Substitutions in a minibinder against a Paracoccaceae ABC transporter

The starting design was a helical minibinder with this sequence: MAGPYDDDEEVEEFRRNPPAREELPPNAQAFADRLKASGVRDAWEKYDLADELAREFGLSNPDFVNELVFNYVI

Its target was an ABC transporter protein from Paracoccaceae, possibly a single domain of it: MRNNTGLSRRVFLSLAAAFAAAAIQPTRIWATMTMDAATNVVARLVGELYTVINSGRPEAQMYSEFEDLLDRYADMPIIAQSVLGADWRRASDGQRRTFVNVFKAYISRKYGSRFRDLVGGRIEVEGSRTIRSFFEVTSVAHLRGEAPFEIVWLVSDGSGEARIFNLIIEGINLRTTEAEEVGALLDRNRGDIDAMIADLRNAS

This is the structural model for those sequences.
């Protein structure tokens, strides 16, 4: 416990004054505080990602560790809903939970298979800005034998903490790309969600 | 009958290039404000509440409702 259980009048009045100041210049104050949190969540993820990449672990263990990073740093429930789109409405609670887990594992294999390409490189976080109701964190990937390329991270705090909910790599929106792929799987299965999930589970 | 973003092609373009919040139709802005004001933090509860509110705000395309939540509320 950092504080005693009761708040003092000075703490209460300070919170009220901070709220009033935010009302006068709310966008600048909130954007600055939230931009720092967005930058920090990306920087922590990048650091932990390179720990996994540099560990020399077997591929399956790296995918499992990447799933753990997604659980900590990404808003997988939002991403999965967005990818399933309108069909999410006809999915049962059980299908939704199963899809989130299968999709997370799929994403881990799909992008984790490229982790060896990151060895000896770095991702340099450059800064952030507000966009609509989110934060856009810009970074540059420096990979061995490749021209540098931009990675843009979209971060929201609507869950109560800063979480990544989309990624744009060289202008390619990964949420949109994955929604198109899942939609195609669903169409091939004539709208059968369980069959689509089975296909996604088996995709490499 | 047909309103803004009732067409799937309009929603697909919106998905690729969401406008500034101020450029949304007024009913979509009001919808986003109401949903944020609800204080709901759980992602899936937000989308369920969005569907309940969509009729009140004249939002008939469920794909557009999803995009409003994803781009302006979460």
């Amino acid at each position: 416990m950092r504080n005693n259980t009761g708040l003092s009048r000075r703490v209460f009045l300070s919170l009220a004054a901070a709220f009033a100041a935010a009302a006068i210049q709310p966008t600048r104050i909130w954007a600055t505080m939230t931009m720092d949190a967005a930058t920090n969540v990306v920087a922590r993820l990048v650091g932990e990602l390179y720990t996994v990449i540099n560990s020399g672990r077997p591929e399956a263990q790296m995918y499992s560790e990447f799933e753990d990073l997604l659980d900590r740093y990404a808003d997988m429930p939002i991403i999965a809903q967005s990818v399933l789109g309108a069909d999410w409405r006809r999915a049962s609670d059980g299908q939704r939970r199963t899809f989130v887990n299968v999709f997370k594992a799929y994403i881990s294999r799909k992008y984790g298979s490229r982790f060896r390409d990151l060895v000896g490189g770095r991702i340099e976080v450059e800064g952030s800005r507000t966009i609509r109701s989110f934060f856009e964190v810009t970074s540059v990937a420096h990979l061995r034998g490749e021209a540098p390329f931009e990675i843009v991270w979209l971060v929201s705090d609507g869950s109560g903490e800063a979480r990544i909910f989309n990624l744009i790599i060289e202008g390619i929106n990964l949420r949109t790309t994955e929604a198109e792929e899942v939609g195609a799987l669903l169409d091939r299965n004539r709208g059968d969600i369980d069959a689509m999930i089975a296909d996604l589970r088996n995709a490499s | 009958m047909a309103g803004p973003y009732d067409d799937d092609e309009e929603v697909e373009e919106f998905r690729r290039n969401p406008p500034a919040r101020e450029e949304l139709p007024p009913n979509a802005q009001a919808f986003a404000d109401r949903l944020k004001a609800s204080g709901v933090r759980d992602a899936w509860e937000k989308y369920d509440l969005a569907d309940e509110l969509a009729r009140e705000f004249g939002l008939s395309n469920p794909d557009f409702v999803n995009e409003l939540v994803f781009n302006y509320v979460i």

All structures and outcomes here were model predictions, and experiments might show otherwise.

The binder had 74 residues, so any higher number belongs to the target. It docked mainly through its third and fourth helices. On helix 3, Trp44 lay against target Trp88, Arg96, Arg97 and Val100, while Tyr47 met Gln81 and Trp88. On helix 4, Phe70 rested on target Ile78, Ser82, Phe165 and Arg175. Around these rings, binder Asp51 and Glu67 formed salt bridges with target Arg89 and Arg175, respectively. Each variant was made from, and compared with, the best design so far, called the template.

1. The first variant was p.Glu12Arg + p.Pro18Asn + p.Tyr72Glu. Binder Glu12 had no lasting contact, Pro18 and Tyr72 both leaned on target Arg132, and Tyr72 made a backbone hydrogen bond to Ser133. This binder was predicted to be a far weaker hit than the template. It could not be placed reliably, so its contacts were unknown, though removing both rings from around Arg132 was a plausible cause.

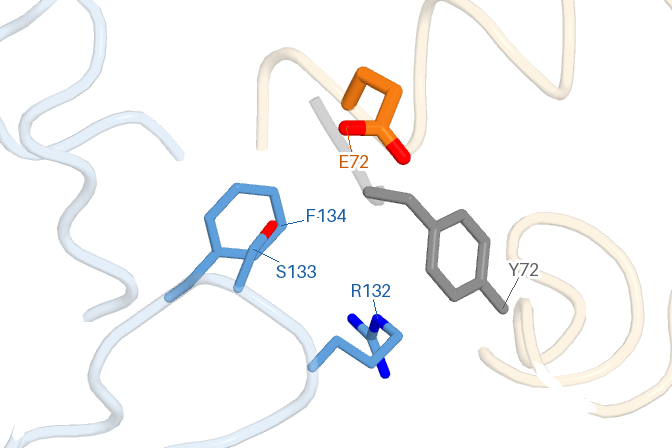
Binder p.Tyr72Glu is overlaid on the template pose near target Arg132, Ser133 and Phe134, with the old side chain gray, the new one orange and target residues blue. Each close-up shows one of several predicted models, with close polar atoms joined by dashes; the text follows the consensus of the predictions, so the two can differ.

2. In p.Arg41Lys + p.Asp51Glu + p.Glu67Asp, every charge was conserved. Binder Arg41 had lain on the target loop at Ser159 and Gly160, and the acids had paired with Arg89 and Arg175. Predicted association was disfavored relative to the template. The new residues kept those partners, but binder Tyr47 and Asn66 lost their hydrogen bonds to target Gln81. Holding the same salt bridges with side chains of different length may have disturbed their neighbors.

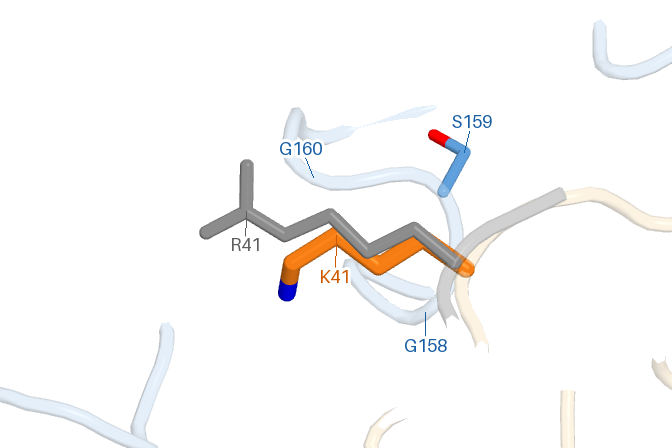
Binder p.Arg41Lys is shown beside target Gly158, Ser159 and Gly160.

3. The pair p.Asn66Gln + p.Glu67Trp altered helix 4, where Asn66 had hydrogen-bonded to target Gln81 and Arg89, and Glu67 had paired with Arg175. The model rated it highly detrimental to binding. No dependable pose emerged. Added bulk at adjacent positions, together with loss of the acid, may have kept the helix from seating.

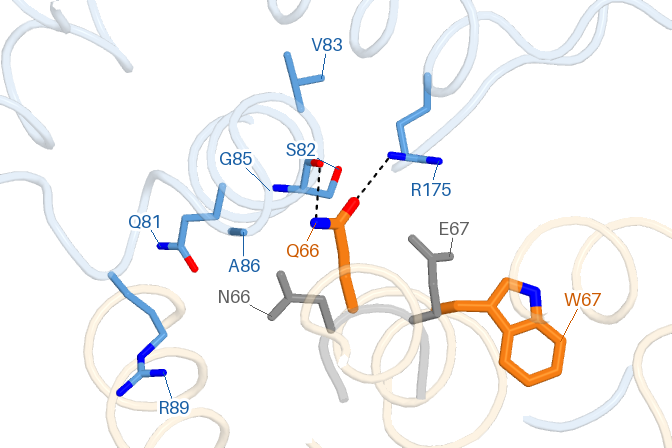
Binder p.Asn66Gln + p.Glu67Trp is shown with target Gln81, Ser82, Arg89 and Arg175.

4. With p.Trp44Lys + p.Asp63Leu, the binder exchanged the ring lying against target Trp88, Arg96, Arg97 and Val100, and an acid that only grazed Ala86. It was computed to be a much weaker hit than the template. Leu63 settled on Ala86, while Lys44 brought a positive charge near target Arg96. Trading aromatic packing for repulsion was the likelier cause, although neither substitution was tested alone.

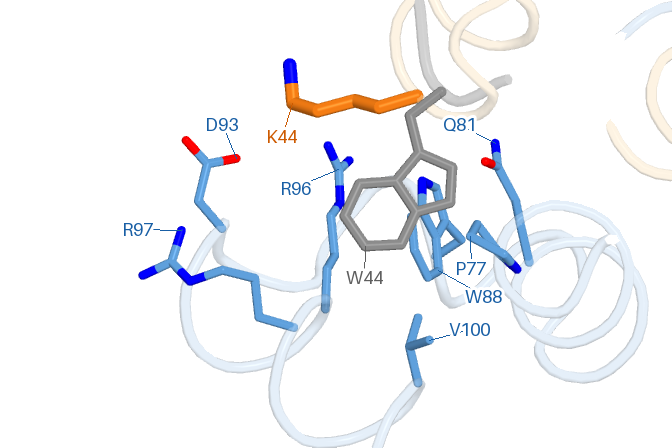
Binder p.Trp44Lys is shown among target Trp88, Arg96, Arg97 and Val100.

5. Next came p.Asn66Asp + p.Ile74Leu. Binder Asn66 had bonded to target Gln81 and Arg89, and the terminal Ile74 had touched Ile78 and Phe165, with a backbone hydrogen bond to Ser156. Modelled association was on par with the template, which was retained. Asp66 kept the Gln81 bond and formed a salt bridge with Arg89. Leu74 kept the nonpolar contacts, its backbone bond moving to Ser133. The new interactions apparently matched the old in value.

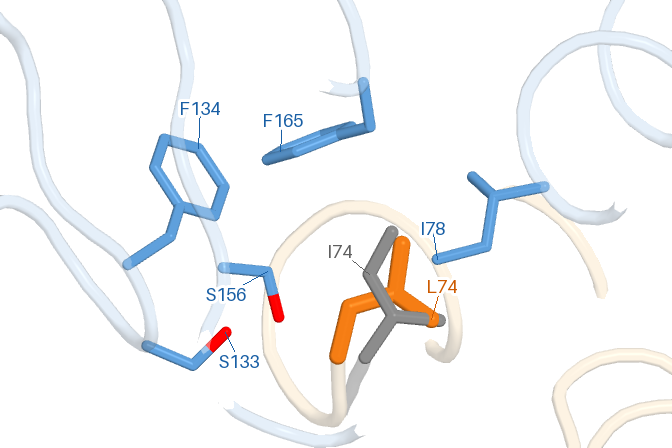
Binder p.Ile74Leu is shown with target Ile78, Ser133, Ser156 and Phe165.

6. The variant p.Pro62Asp + p.Asn66Asp replaced two neighbors of target Arg89. Pro62 had met it through packing and a backbone hydrogen bond, and Asn66 had bonded to both it and Gln81. The change was predicted to be neutral for binding and was not kept. Both aspartates formed salt bridges with Arg89, but position 66 no longer bonded to Gln81. Since binder Asp51 already paired with that arginine, further acids perhaps had little to add.

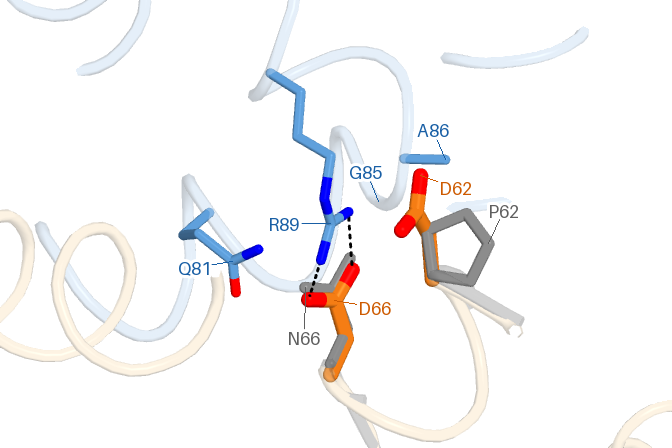
Binder p.Pro62Asp + p.Asn66Asp is shown near target Gln81, Gly85, Ala86 and Arg89.

7. In p.Tyr47Thr + p.Glu67Gln, the outgoing tyrosine had covered target Gln81 and Trp88, hydrogen-bonding to the former, and the glutamate had paired with Arg175. The prediction was a weaker hit than the template. Thr47 still reached Trp88 and made a backbone bond to Arg89, but left Gln81, while Gln67 only brushed Arg175. Loss of the ring, the salt bridge or both could account for this.

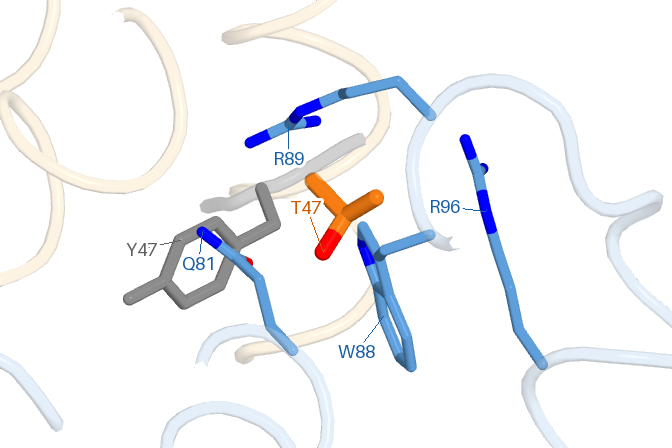
Binder p.Tyr47Thr is shown with target Gln81, Trp88, Arg89 and Arg96, the template overlaid on the new pose.

8. The substitutions p.Asp51Leu + p.Glu67Ala put nonpolar residues in place of the acids paired with target Arg89 and Arg175. Computed association was disfavored relative to the template. Neither new residue held a contact, and the binder shifted, its Asp8 and Glu12 taking over those arginines. This suggested that both arginines favored acidic partners, and that the substitute pairings did not fully compensate.

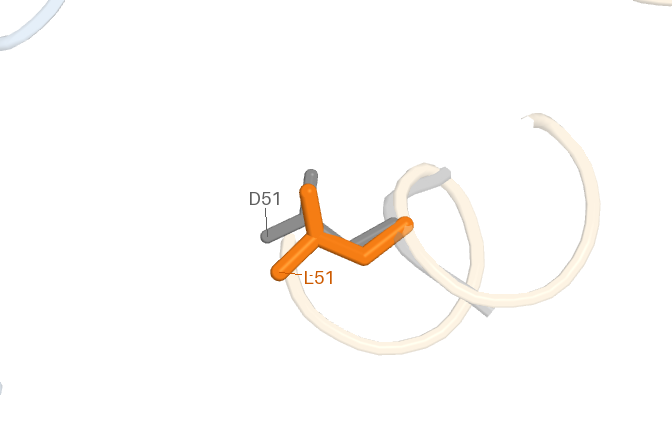
Binder p.Asp51Leu is shown with the template overlaid on the new pose and no target residue near enough to draw.

9. The variant p.Tyr47Phe + p.Ile74Gly removed the hydroxyl from the tyrosine bonded to target Gln81, and the terminal side chain that touched Ile78 and Phe165. It was predicted to be beneficial for binding and became the template. Phe47 lay against target Pro77 and Ile78 as well as Gln81 and Trp88, Gly74 made only glancing contacts, and binder Asp51 gained a salt bridge to Arg96. A less polar ring probably suited this partly hydrophobic patch, though the glycine may have contributed.

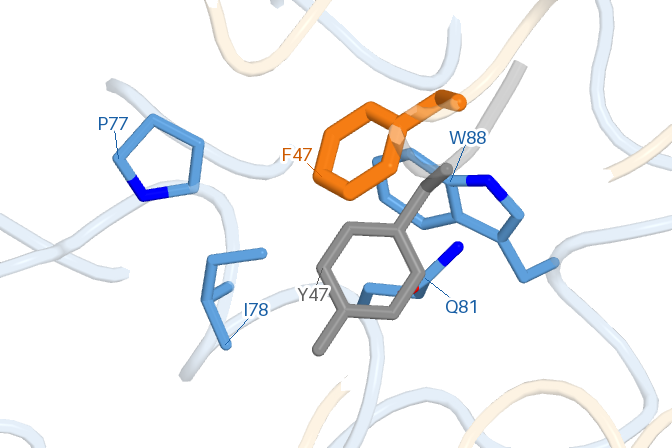
Binder p.Tyr47Phe is shown with target Pro77, Ile78, Gln81 and Trp88, the earlier binder overlaid on the new pose.

10. In p.Arg41Lys + p.Phe47Asn + p.Pro62Ile, that phenylalanine on target Pro77, Ile78, Gln81 and Trp88 was replaced, along with Arg41 on Ser159 and Gly160, and Pro62 on Ala86 and Arg89. This binder was modelled as a weaker hit than the template. Lys41 and Ile62 kept the same partners. Asn47 hydrogen-bonded to Trp88 and Arg89 but gave up Pro77, Ile78 and Gln81, suggesting that polar bonds were a poor exchange for the ring's coverage.

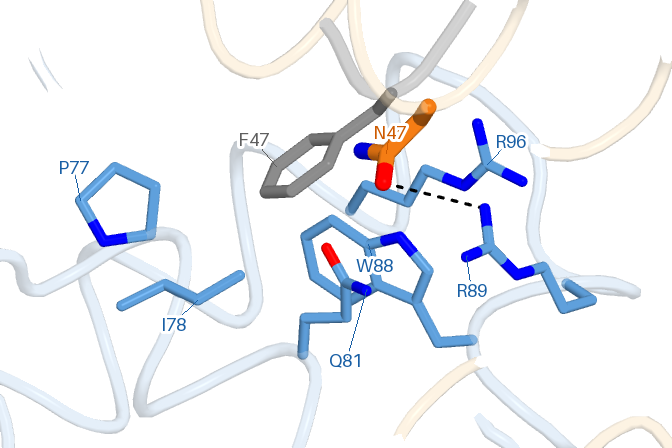
Binder p.Phe47Asn is shown among target Pro77, Ile78, Gln81, Trp88 and Arg89.

11. The pair p.Ser60Thr + p.Asn66Asp changed a loop serine without a regular partner and the asparagine bonded to target Gln81, Gly85 and Arg89. Predicted association was favored over the template, and both substitutions were carried forward. Thr60 stayed off the target, while Asp66 formed a salt bridge with Arg89 and met Trp88 through packing and a hydrogen bond. Variants 5 and 6 had carried Asp66 without gain, so the benefit may have depended on the newer template or on an indirect effect of Thr60.

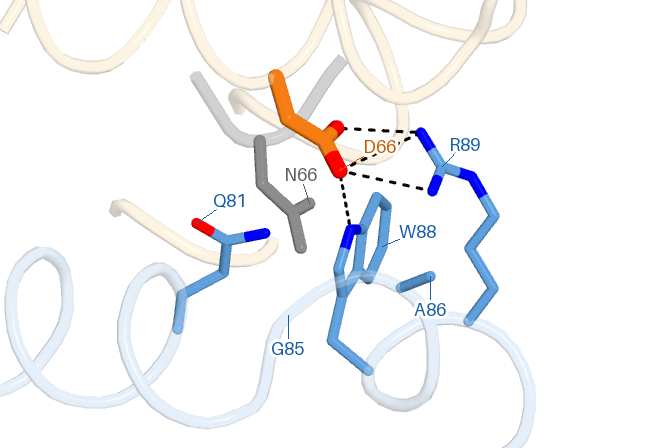
Binder p.Asn66Asp is shown with target Gln81, Gly85, Trp88 and Arg89.

12. The variant p.Phe47Leu + p.Asp51Arg altered helix 3, where Phe47 had touched target Ile78, Gln81 and Trp88, and Asp51 had touched Trp88 and paired with Arg89. It was computed to be detrimental to binding. Leu47 no longer reached Trp88, and Arg51 lay against the like-charged Arg89. Reduced packing and charge repulsion were both plausible costs.

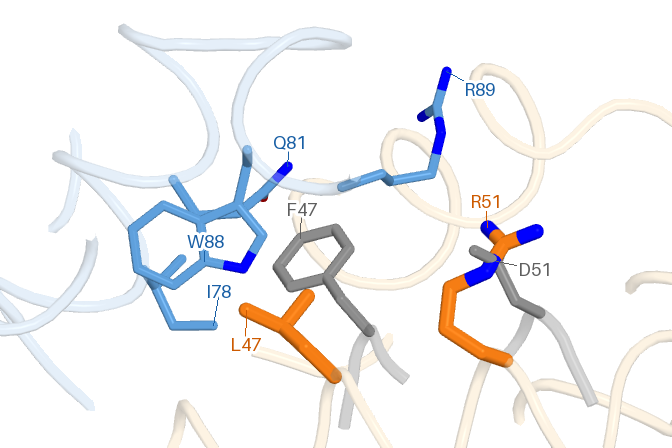
Binder p.Phe47Leu + p.Asp51Arg is shown with target Ile78, Gln81, Trp88 and Arg89.

13. In p.Arg15Gln + p.Tyr72Arg, the outgoing arginine on helix 1 had sat near the positive target Arg175, and the tyrosine had rested on Arg132 with a backbone bond to Ser133. The result was a weaker predicted hit than the template. The binder moved, and Gln15 scarcely met Arg175. Arg72 kept the Ser133 bond but left Arg132 for a salt bridge with target Asp75 and contacts with Ser156 and Phe165. These gains seemingly did not repay the rearrangement, in which binder Asp48 lost its salt bridge to Arg96.

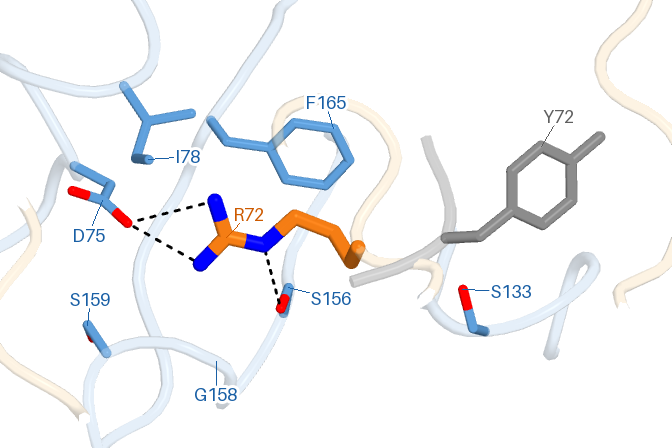
Binder p.Tyr72Arg is shown near target Asp75, Ser133, Ser156 and Phe165.

14. The substitutions p.Arg41Tyr + p.Asp48Tyr replaced the residue lying on target Ser159 and Gly160 and the acid paired with Arg96. Modelled association was strongly disfavored relative to the template. The binder's placement was too uncertain for contacts to explain this. Crowding by the new rings and loss of the acid remained possibilities.

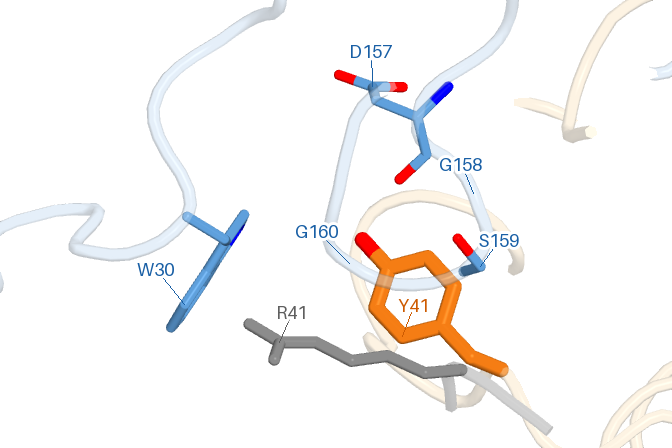
Binder p.Arg41Tyr is overlaid on the template pose near target Trp30, Asp157, Ser159 and Gly160.

15. Next came p.Trp44Phe + p.Leu59Ile + p.Asp63Ala. Binder Trp44 had touched target Ala80, Gln81, Trp88, Arg96 and Val100, Leu59 had no stable contact, and Asp63 had skimmed Ala86. The set was predicted to be beneficial for binding and gave the new template. Phe44 sat against Trp88, Arg96, Arg97 and Val100, while Ile59 and Ala63 held no contacts. Binder Asp66 switched its hydrogen bond from Trp88 to Gln81. The smaller ring may have fitted better, but its share could not be separated from the others.

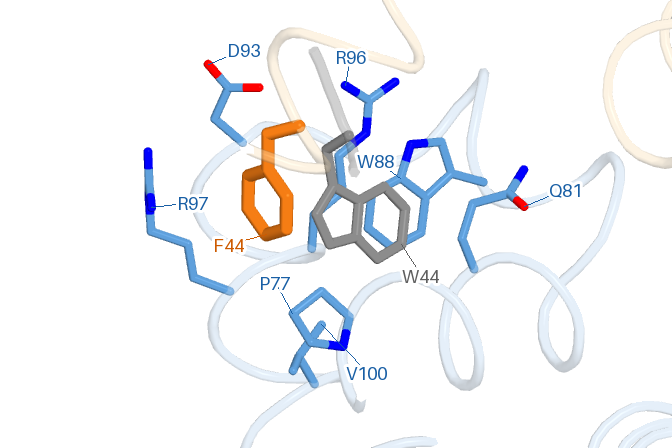
Binder p.Trp44Phe is shown among target Gln81, Trp88, Arg96, Arg97 and Val100.

16. The variant p.Arg41Glu + p.Pro62Ala reversed the charge beside target Ser159 and Gly160 and replaced the proline that met Arg89 through packing and a backbone bond. It was a comparable predicted hit to the template, which stayed in place. Both new residues preserved those contacts, suggesting that neither the positive charge at 41 nor the ring at 62 was essential.

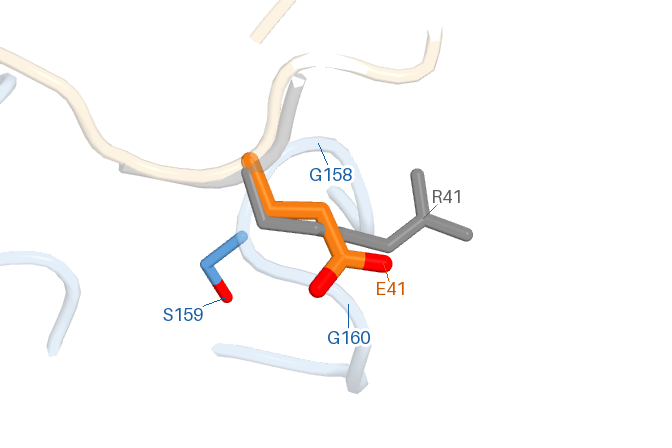
Binder p.Arg41Glu is shown beside target Gly158, Ser159 and Gly160.

The best design overall was variant 15, predicted to bind far better than the start, with a confidently modelled interface. It carried p.Trp44Phe + p.Tyr47Phe + p.Leu59Ile + p.Ser60Thr + p.Asp63Ala + p.Asn66Asp + p.Ile74Gly.

Its sequence was: MAGPYDDDEEVEEFRRNPPAREELPPNAQAFADRLKASGVRDAFEKFDLADELAREFGITNPAFVDELVFNYVG

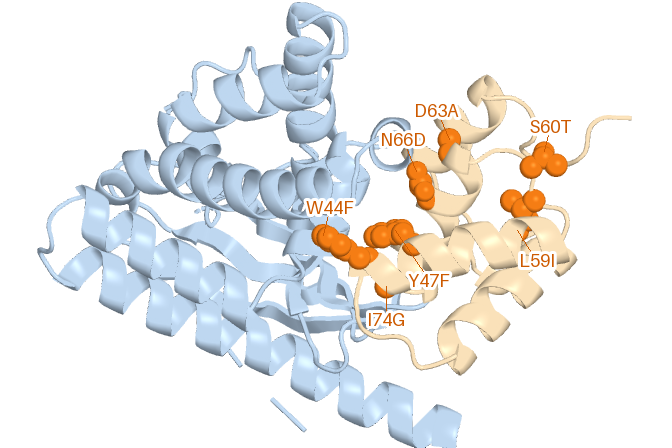
The whole final complex is shown with the target pale blue, the binder pale orange and side chains that differ from the start as orange spheres.

Against this target, the predictions favored aromatic packing bordered by acids. The preferred binder had phenylalanine at 44 against target Trp88, Arg96, Arg97 and Val100, and at 47 against Ile78 and Gln81. Binder Tyr72 rested on Arg132, and Phe70, which was never varied, covered the patch around Ile78 and Phe165. Acids met the target's arginines: binder Asp48 with Arg96, Asp51 and Asp66 with Arg89, and Glu67 with Arg175. Binder positions 41, 62 and 74 tolerated some variety.

Because substitutions always came in groups, the warnings were inferences. The predictions disfavored variants with positive charge at binder position 44 or 51, a non-aromatic residue at 47 or 72, loss of the acid at 48, 51 or 67, or bulky replacements at 41 and 48 or at 66 and 67. Even a variant that conserved every charge fell behind, so side-chain length appeared to matter along with charge.